# Nanobody replacements at the surface of ribosome-binding factor A

The surface of bacterial ribosome-binding factor A covered by the nanobody comprised part of a β-sheet, neighbouring helices and connecting loops. All structures and binding effects described here were computed, not measured.

Target sequence: MVTGGGKRATRVAELLREQIALILLHKSHDPRLKGLTVTGVEMSPDLKQARVFYLLREGADGEQVRTALKKALGFIKQELAREHLLRVMPEFFFLPDTGLDKAARLEELLHSLEVPESEKEPKG

Starting nanobody: QVQLQESGGGLVQAGGSLRLSCAASRSSEKILVTNWYRQPPGMQRELVATITRRGRTEYADSVKGRFTISRDRARNTVYLQMNSLKPEDTGVYYCNAFAAKSGERIVVEYWGQGTQVTVSS

Co-folded model of the target and the binder:
Amino acid sequence: MVTGGGKRATRVAELLREQIALILLHKSHDPRLKGLTVTGVEMSPDLKQARVFYLLREGADGEQVRTALKKALGFIKQELAREHLLRVMPEFFFLPDTGLDKAARLEELLHSLEVPESEKEPKG
Amino acid sequence: QVQLQESGGGLVQAGGSLRLSCAASRSSEKILVTNWYRQPPGMQRELVATITRRGRTEYADSVKGRFTISRDRARNTVYLQMNSLKPEDTGVYYCNAFAAKSGERIVVEYWGQGTQVTVSS
């Protein structure tokens, strides 16, 4: 089976960026996410991962942002499912848009989210 | 939640050295990446150095060879050793971290309050 992974992934990424931004702007009223901007989405070539990049105002409380995004993700998945925009719901990652994002650093960050505790990841 | 506190800033002559520290509180969130930024007077905040959880480091071109980022895991502290300091290194230096709770794919950003570094001619 030949897939247009690059073109399709790009098209799906732009669709998701637009839909997530609209959902957050118009349907989520969580004050902890006030001023949040979705700056981009990257899809993995197999369309199984959606990496959502966001900016939020300086001074936002990280714990509150994390909790709010976790709740918003559930809501976003519901809205996307209702619209039948995706055949398979991808795994979503929310990542701050750092402006630093060389491909290698982004991959290191994503890898760290998947690796269980080991000698390289000390226990606090 | 993660709390970051910088220390080690001050006034130093050009050519001198300073070591900045960023102490992180213990938290249910894991620190995945720690960054040092600086904000020169009247300018935008800029990235200076990065250290990842696995120990990979990166530096801005303007500081390569002069600055070294390192980590003491036992003290939960990240350092920025700054050598051969120049007046253009003057600014407020901020510690910044990306953290996530185990089992979640939501990364959030934390900032320290900053420490002033002034390099005189």

Residues were numbered sequentially along each chain, not by an antibody scheme. The binder's CDR3 paired with the target strand at F94 and reached the helix spanning G62 to K70, while CDR1 and CDR2 met the helix spanning A104 to L113. Each design was compared with the working design, the best up to that point and initially the starting nanobody. All replacements were in the binder.

## Design 1: E104->L and Y110->I

Together, these CDR3 replacements were predicted to be severely damaging. E104 had formed salt bridges with target R66 and K70, and Y110 had rested on target G62 and hydrogen-bonded to the E63 backbone. The variant could not be placed reliably on the target. Neither new side chain can make such polar interactions, a possible reason for the decline.

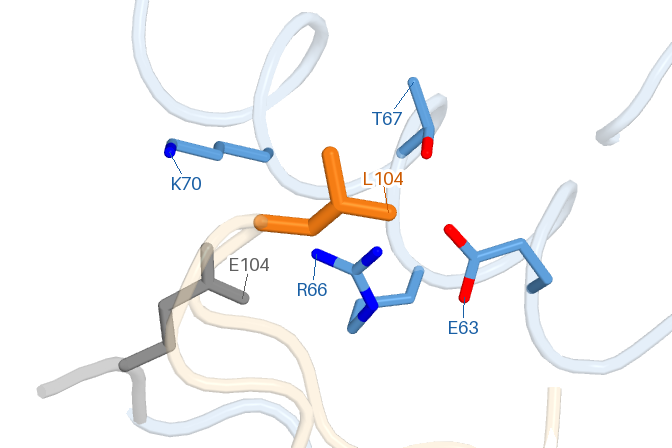
E104->L, overlaid on the earlier design's pose near target E63, R66, T67 and K70, with the old side chain gray, the new one orange and target residues blue. The close-ups each come from a single predicted structure, whose polar contacts are dashed; the description keeps to bonds found in a majority of the models.

## Design 2: E58->S and E109->P

Replacing E58 in CDR2 and E109 in CDR3 was predicted to improve binding. Position 58 only grazed the target before and after. P109 kept the glutamate's contact with target P96 and added L56, suggesting that a nonpolar ring suited this hydrophobic patch, although its effect was not isolated. Both replacements entered the working design.

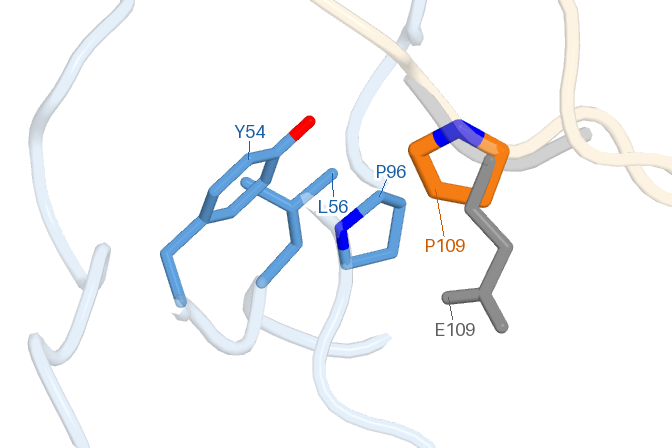
E109->P beside target Y54, L56 and P96.

## Design 3: E29->D and R54->N

This pair was predicted to be neutral. In CDR1, D29 lost the salt bridge to target R66 and remained near the like-charged E63. In CDR2, N54 gave up arginine's salt bridge to target E108 and its packing against H111. The contacts did not explain why these losses were tolerated, and the working design was unchanged.

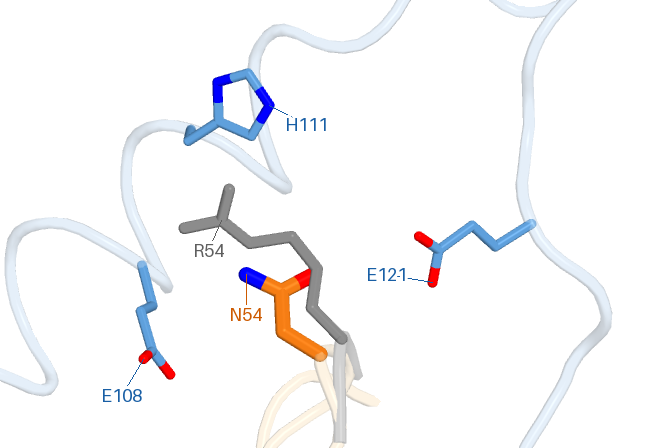
R54->N near target E108, H111 and E121.

## Design 4: V33->I and V107->W

Predicted affinity was lower with these replacements in CDR1 and CDR3. I33 still touched target R105 but no longer L109. W107 preserved the backbone hydrogen bonds to target Y54 and F94, but exchanged contact with L113 for R105, E108 and L109. Binder L32 also lost target L109 and L113, so the bulky indole may have disturbed packing along this helix.

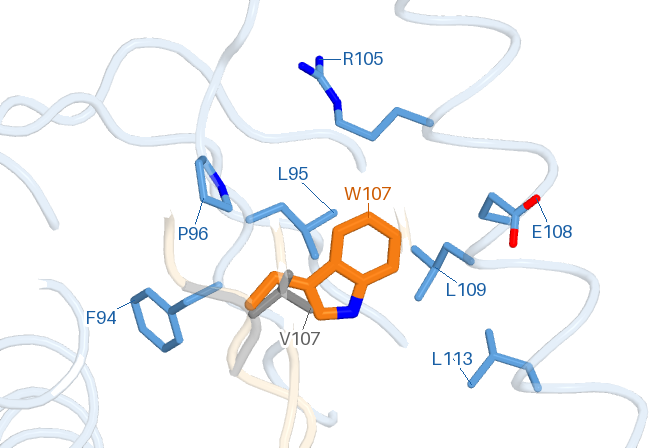
V107->W among target F94, L95, P96, R105, E108, L109 and L113.

## Design 5: R105->K and Y110->K

Placing lysine at both CDR3 positions was predicted to be beneficial. K105 retained the salt bridge to target E91, packing against F93 and backbone pairing with F94. Y110 had lain against target G62 and hydrogen-bonded to E63 and R66, whereas K110 formed a salt bridge with E63. That charge pair plausibly outweighed repulsion from nearby R66, though the lysines were not tested separately. Both were carried forward.

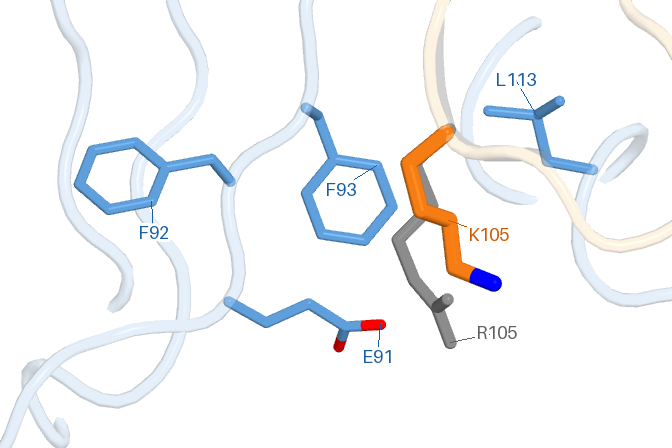
R105->K beside target E91, F92, F93 and L113.

## Design 6: Y59->W

This CDR2 replacement was predicted to be tolerated, without a gain. Tyrosine had only brushed target L100, and tryptophan made no persistent contact, consistent with a peripheral position. Binder R56 gained packing against target A104 and E108, but the variant was not adopted.

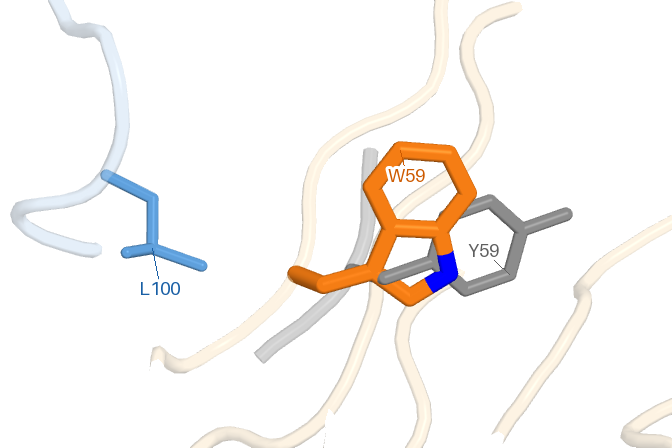
Y59->W near target L100.

## Design 7: N35->D and R54->V

The combination was predicted to impair binding. In CDR1, D35 turned a marginal contact with target R105 into a salt bridge. V54 lost arginine's packing against target H111 and scarcely reached E108. The shorter side chain or the cost of desolvating aspartate may have outweighed the new charge pair.

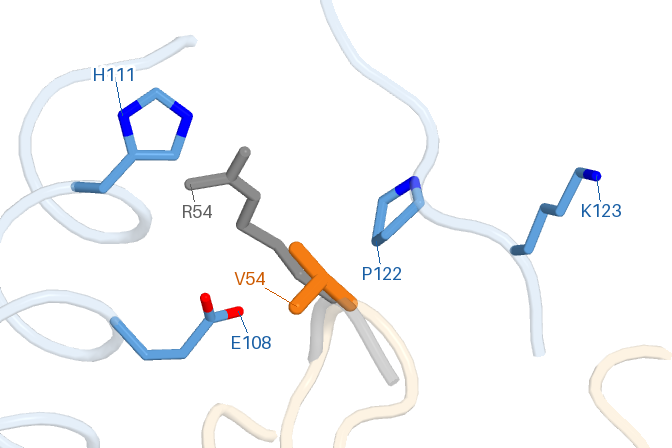
R54->V near target E108, H111, P122 and K123.

## Design 8: S58->E and E104->D

Predicted affinity was essentially unchanged by this pair, which was not retained. Unlike the barely engaged serine, E58 lay against target L100 and D101 and hydrogen-bonded to the D101 backbone, but it also brought like charges together. D104 kept the salt bridges to target R66 and K70, suggesting that either acidic side chain could serve there.

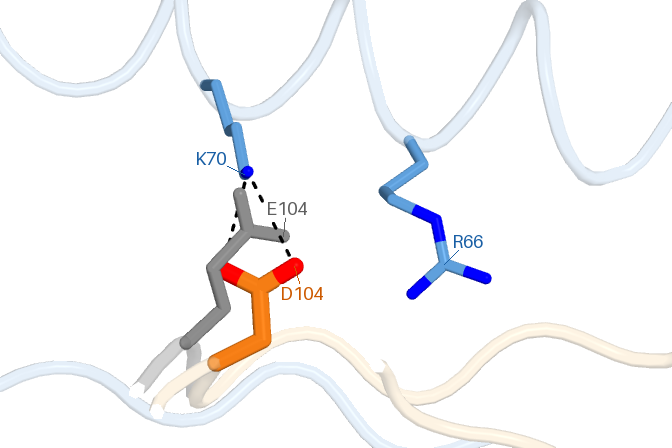
E104->D facing target R66 and K70.

## Design 9: I31->P and K110->D

These replacements were predicted to be deleterious. CDR1 position 31 had no lasting target contact as either residue, though proline could have altered the loop. D110 lost the salt bridge to target E63 and only skimmed G62, while binder K105 lost its bridge to target E91. The result was consistent with a preference for positive over negative charge beside E63.

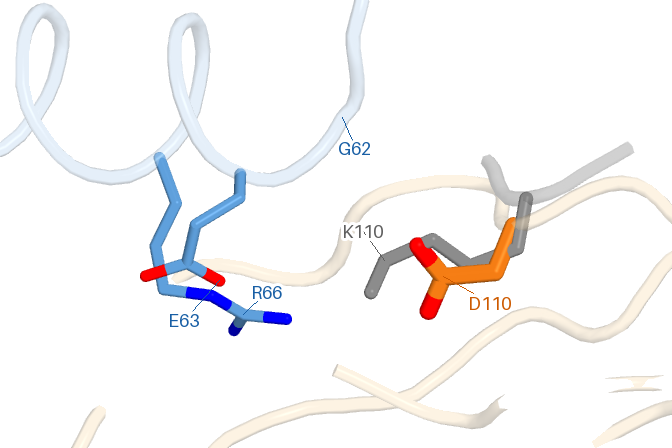
K110->D near target G62, E63 and R66.

## Design 10: L32->I and V107->P

Predicted affinity was far lower with this CDR1 and CDR3 pair. I32 kept target L109 and S112 but lost L113. P107 lost valine's backbone pairing with target F94 and its packing against L95 and P96. Proline has no amide hydrogen to donate, so disrupted strand pairing was the likeliest cause.

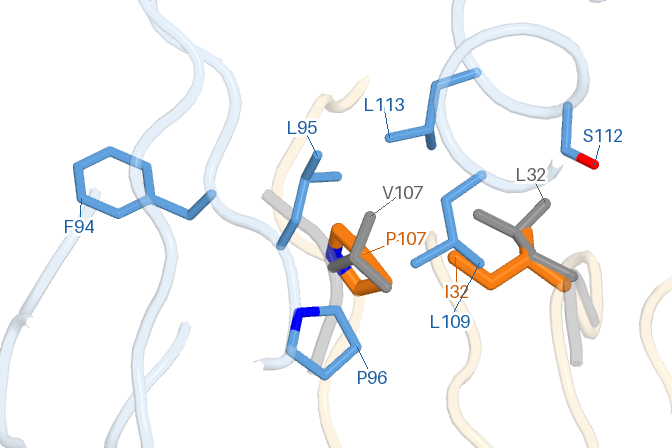
V107->P and L32->I near target F94, L95, P96, L109, S112 and L113.

## Design 11: E29->G and R54->N

Binding was predicted to be impaired by this combination. G29 lost the salt bridge to target R66, N54 traded packing against target E108 and H111 for a hydrogen bond to E108, and the binder shifted on the target. Because N54 had been tolerated alongside D29, glycine's flexibility may have contributed, although the working design had since changed.

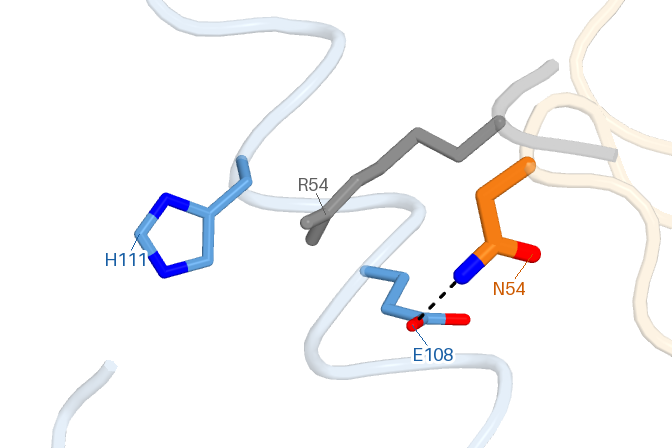
R54->N beside target E108 and H111.

## Design 12: R53->S and F98->Y

These replacements in CDR2 and CDR3 were predicted to be damaging. R53 had only lightly touched target S112 and E117, whereas S53 hydrogen-bonded to S112. Y98 lay against target P96 and T98, as phenylalanine had. The contacts offered no clear explanation.

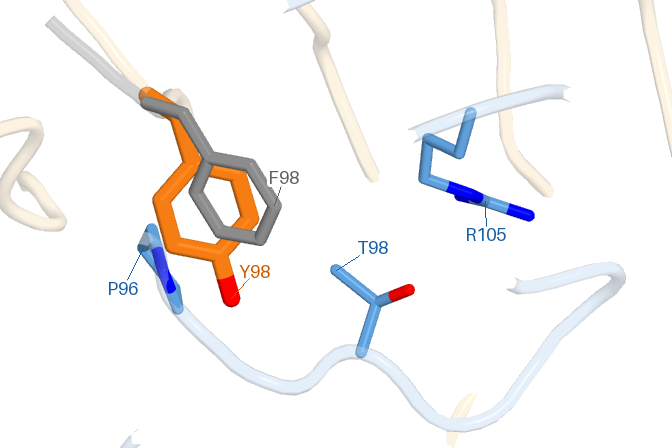
F98->Y near target P96, T98 and R105.

## Design 13: R56->I and I106->H

This pair was predicted to be strongly deleterious. R56 in CDR2 had formed a salt bridge with target D101, and I106 in CDR3 had nestled among target R66, L69, K70 and F94. No dependable binding arrangement emerged for the variant. Removing the charge pair, placing a polar ring in a largely nonpolar niche, or both could have been responsible.

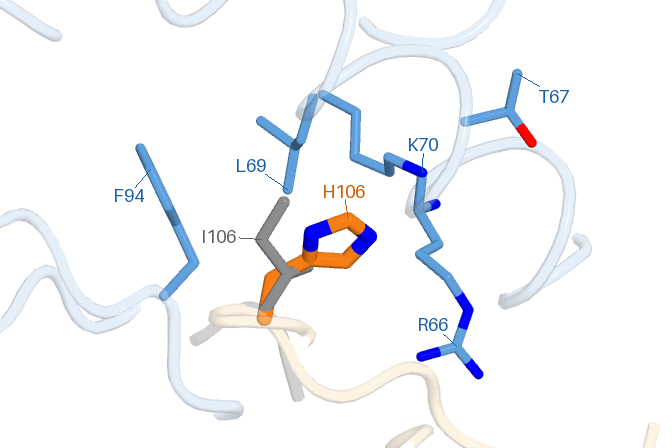
I106->H, overlaid on the earlier design's pose among target R66, T67, L69, K70 and F94.

## Design 14: F98->E

This CDR3 replacement was predicted to be advantageous. Phenylalanine had rested on target P96 and T98. Glutamate kept P96 and reached target R105, forming a salt bridge, while binder R54 gained a bridge to target E108 and binder R56 met target A104. As the only change, E98 accounted for the gain, probably through charge complementarity, and it entered the working design.

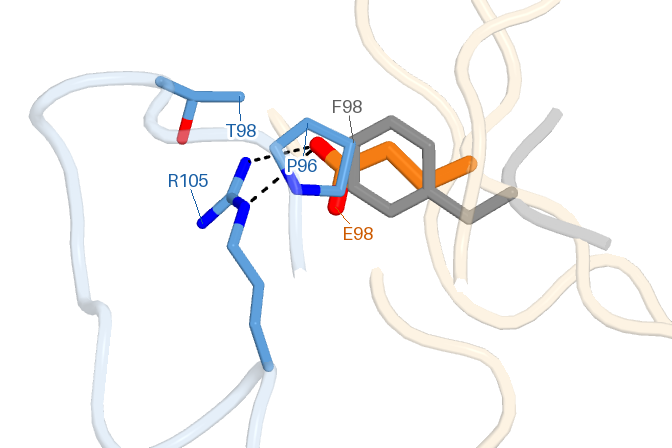
F98->E beside target P96, T98 and R105.

## Design 15: N35->W and P109->Q

Together, these replacements were predicted to impair binding greatly. W35 pressed against target T98, L100 and R105, where asparagine had made only slight contact. Q109 touched target P96 in place of L56, and framework R45 lost its salt bridge to target E58. Crowding by tryptophan or loss of proline's rigidity may have been the cause.

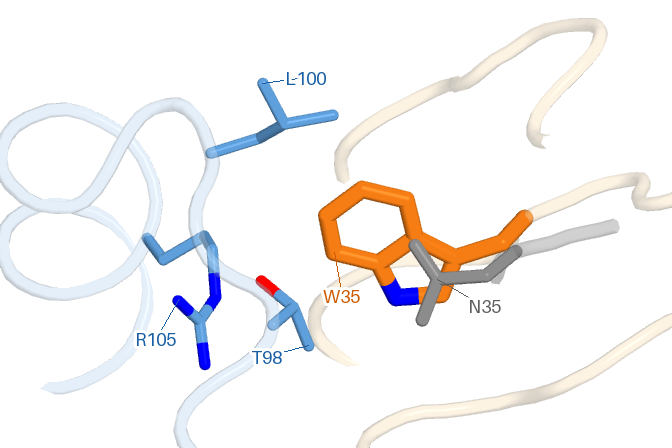
N35->W against target T98, L100 and R105.

## The final design and the target's preferences

Design 14 was the best overall, carrying E58->S, F98->E, R105->K, E109->P and Y110->K. Its interface was modelled with confidence, and its predicted binding was far better than that of the starting nanobody.

Final nanobody: QVQLQESGGGLVQAGGSLRLSCAASRSSEKILVTNWYRQPPGMQRELVATITRRGRTSYADSVKGRFTISRDRARNTVYLQMNSLKPEDTGVYYCNAEAAKSGEKIVVPKWGQGTQVTVSS

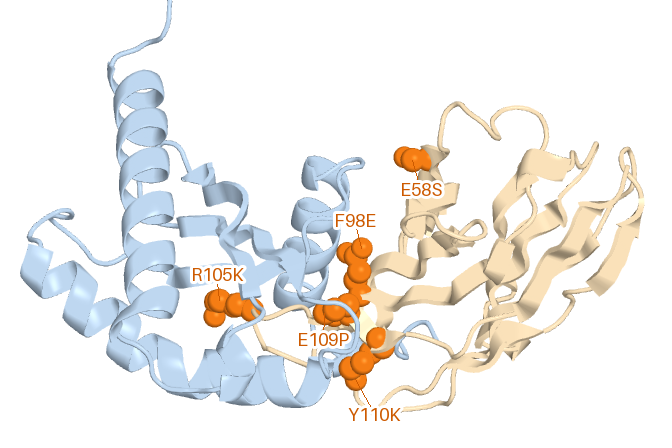
The final complex, with the target pale blue, the binder pale orange and side chains differing from the start as orange spheres.

The predictions favored an interface built on CDR3 backbone pairing with target F94 through binder positions 105 and 107. Modestly sized nonpolar side chains suited this core: I106 against target L69 and F94, V107 against L95 and P96, and P109 against L56, with L32 on the target helix at L109.

Around the core, they favored complementary charges: acids at binder 98 and 104 facing target R105 and the R66/K70 pair, respectively, and bases at binder 56, 105 and 110 facing target D101, E91 and E63. Binder positions 58 and 59 appeared permissive.

The predictions argued against proline or tryptophan at binder 107, tryptophan at 35, histidine at 106, leucine at 104 and aspartate at 110. Each was tested alongside another replacement, so these cautions remained inferences.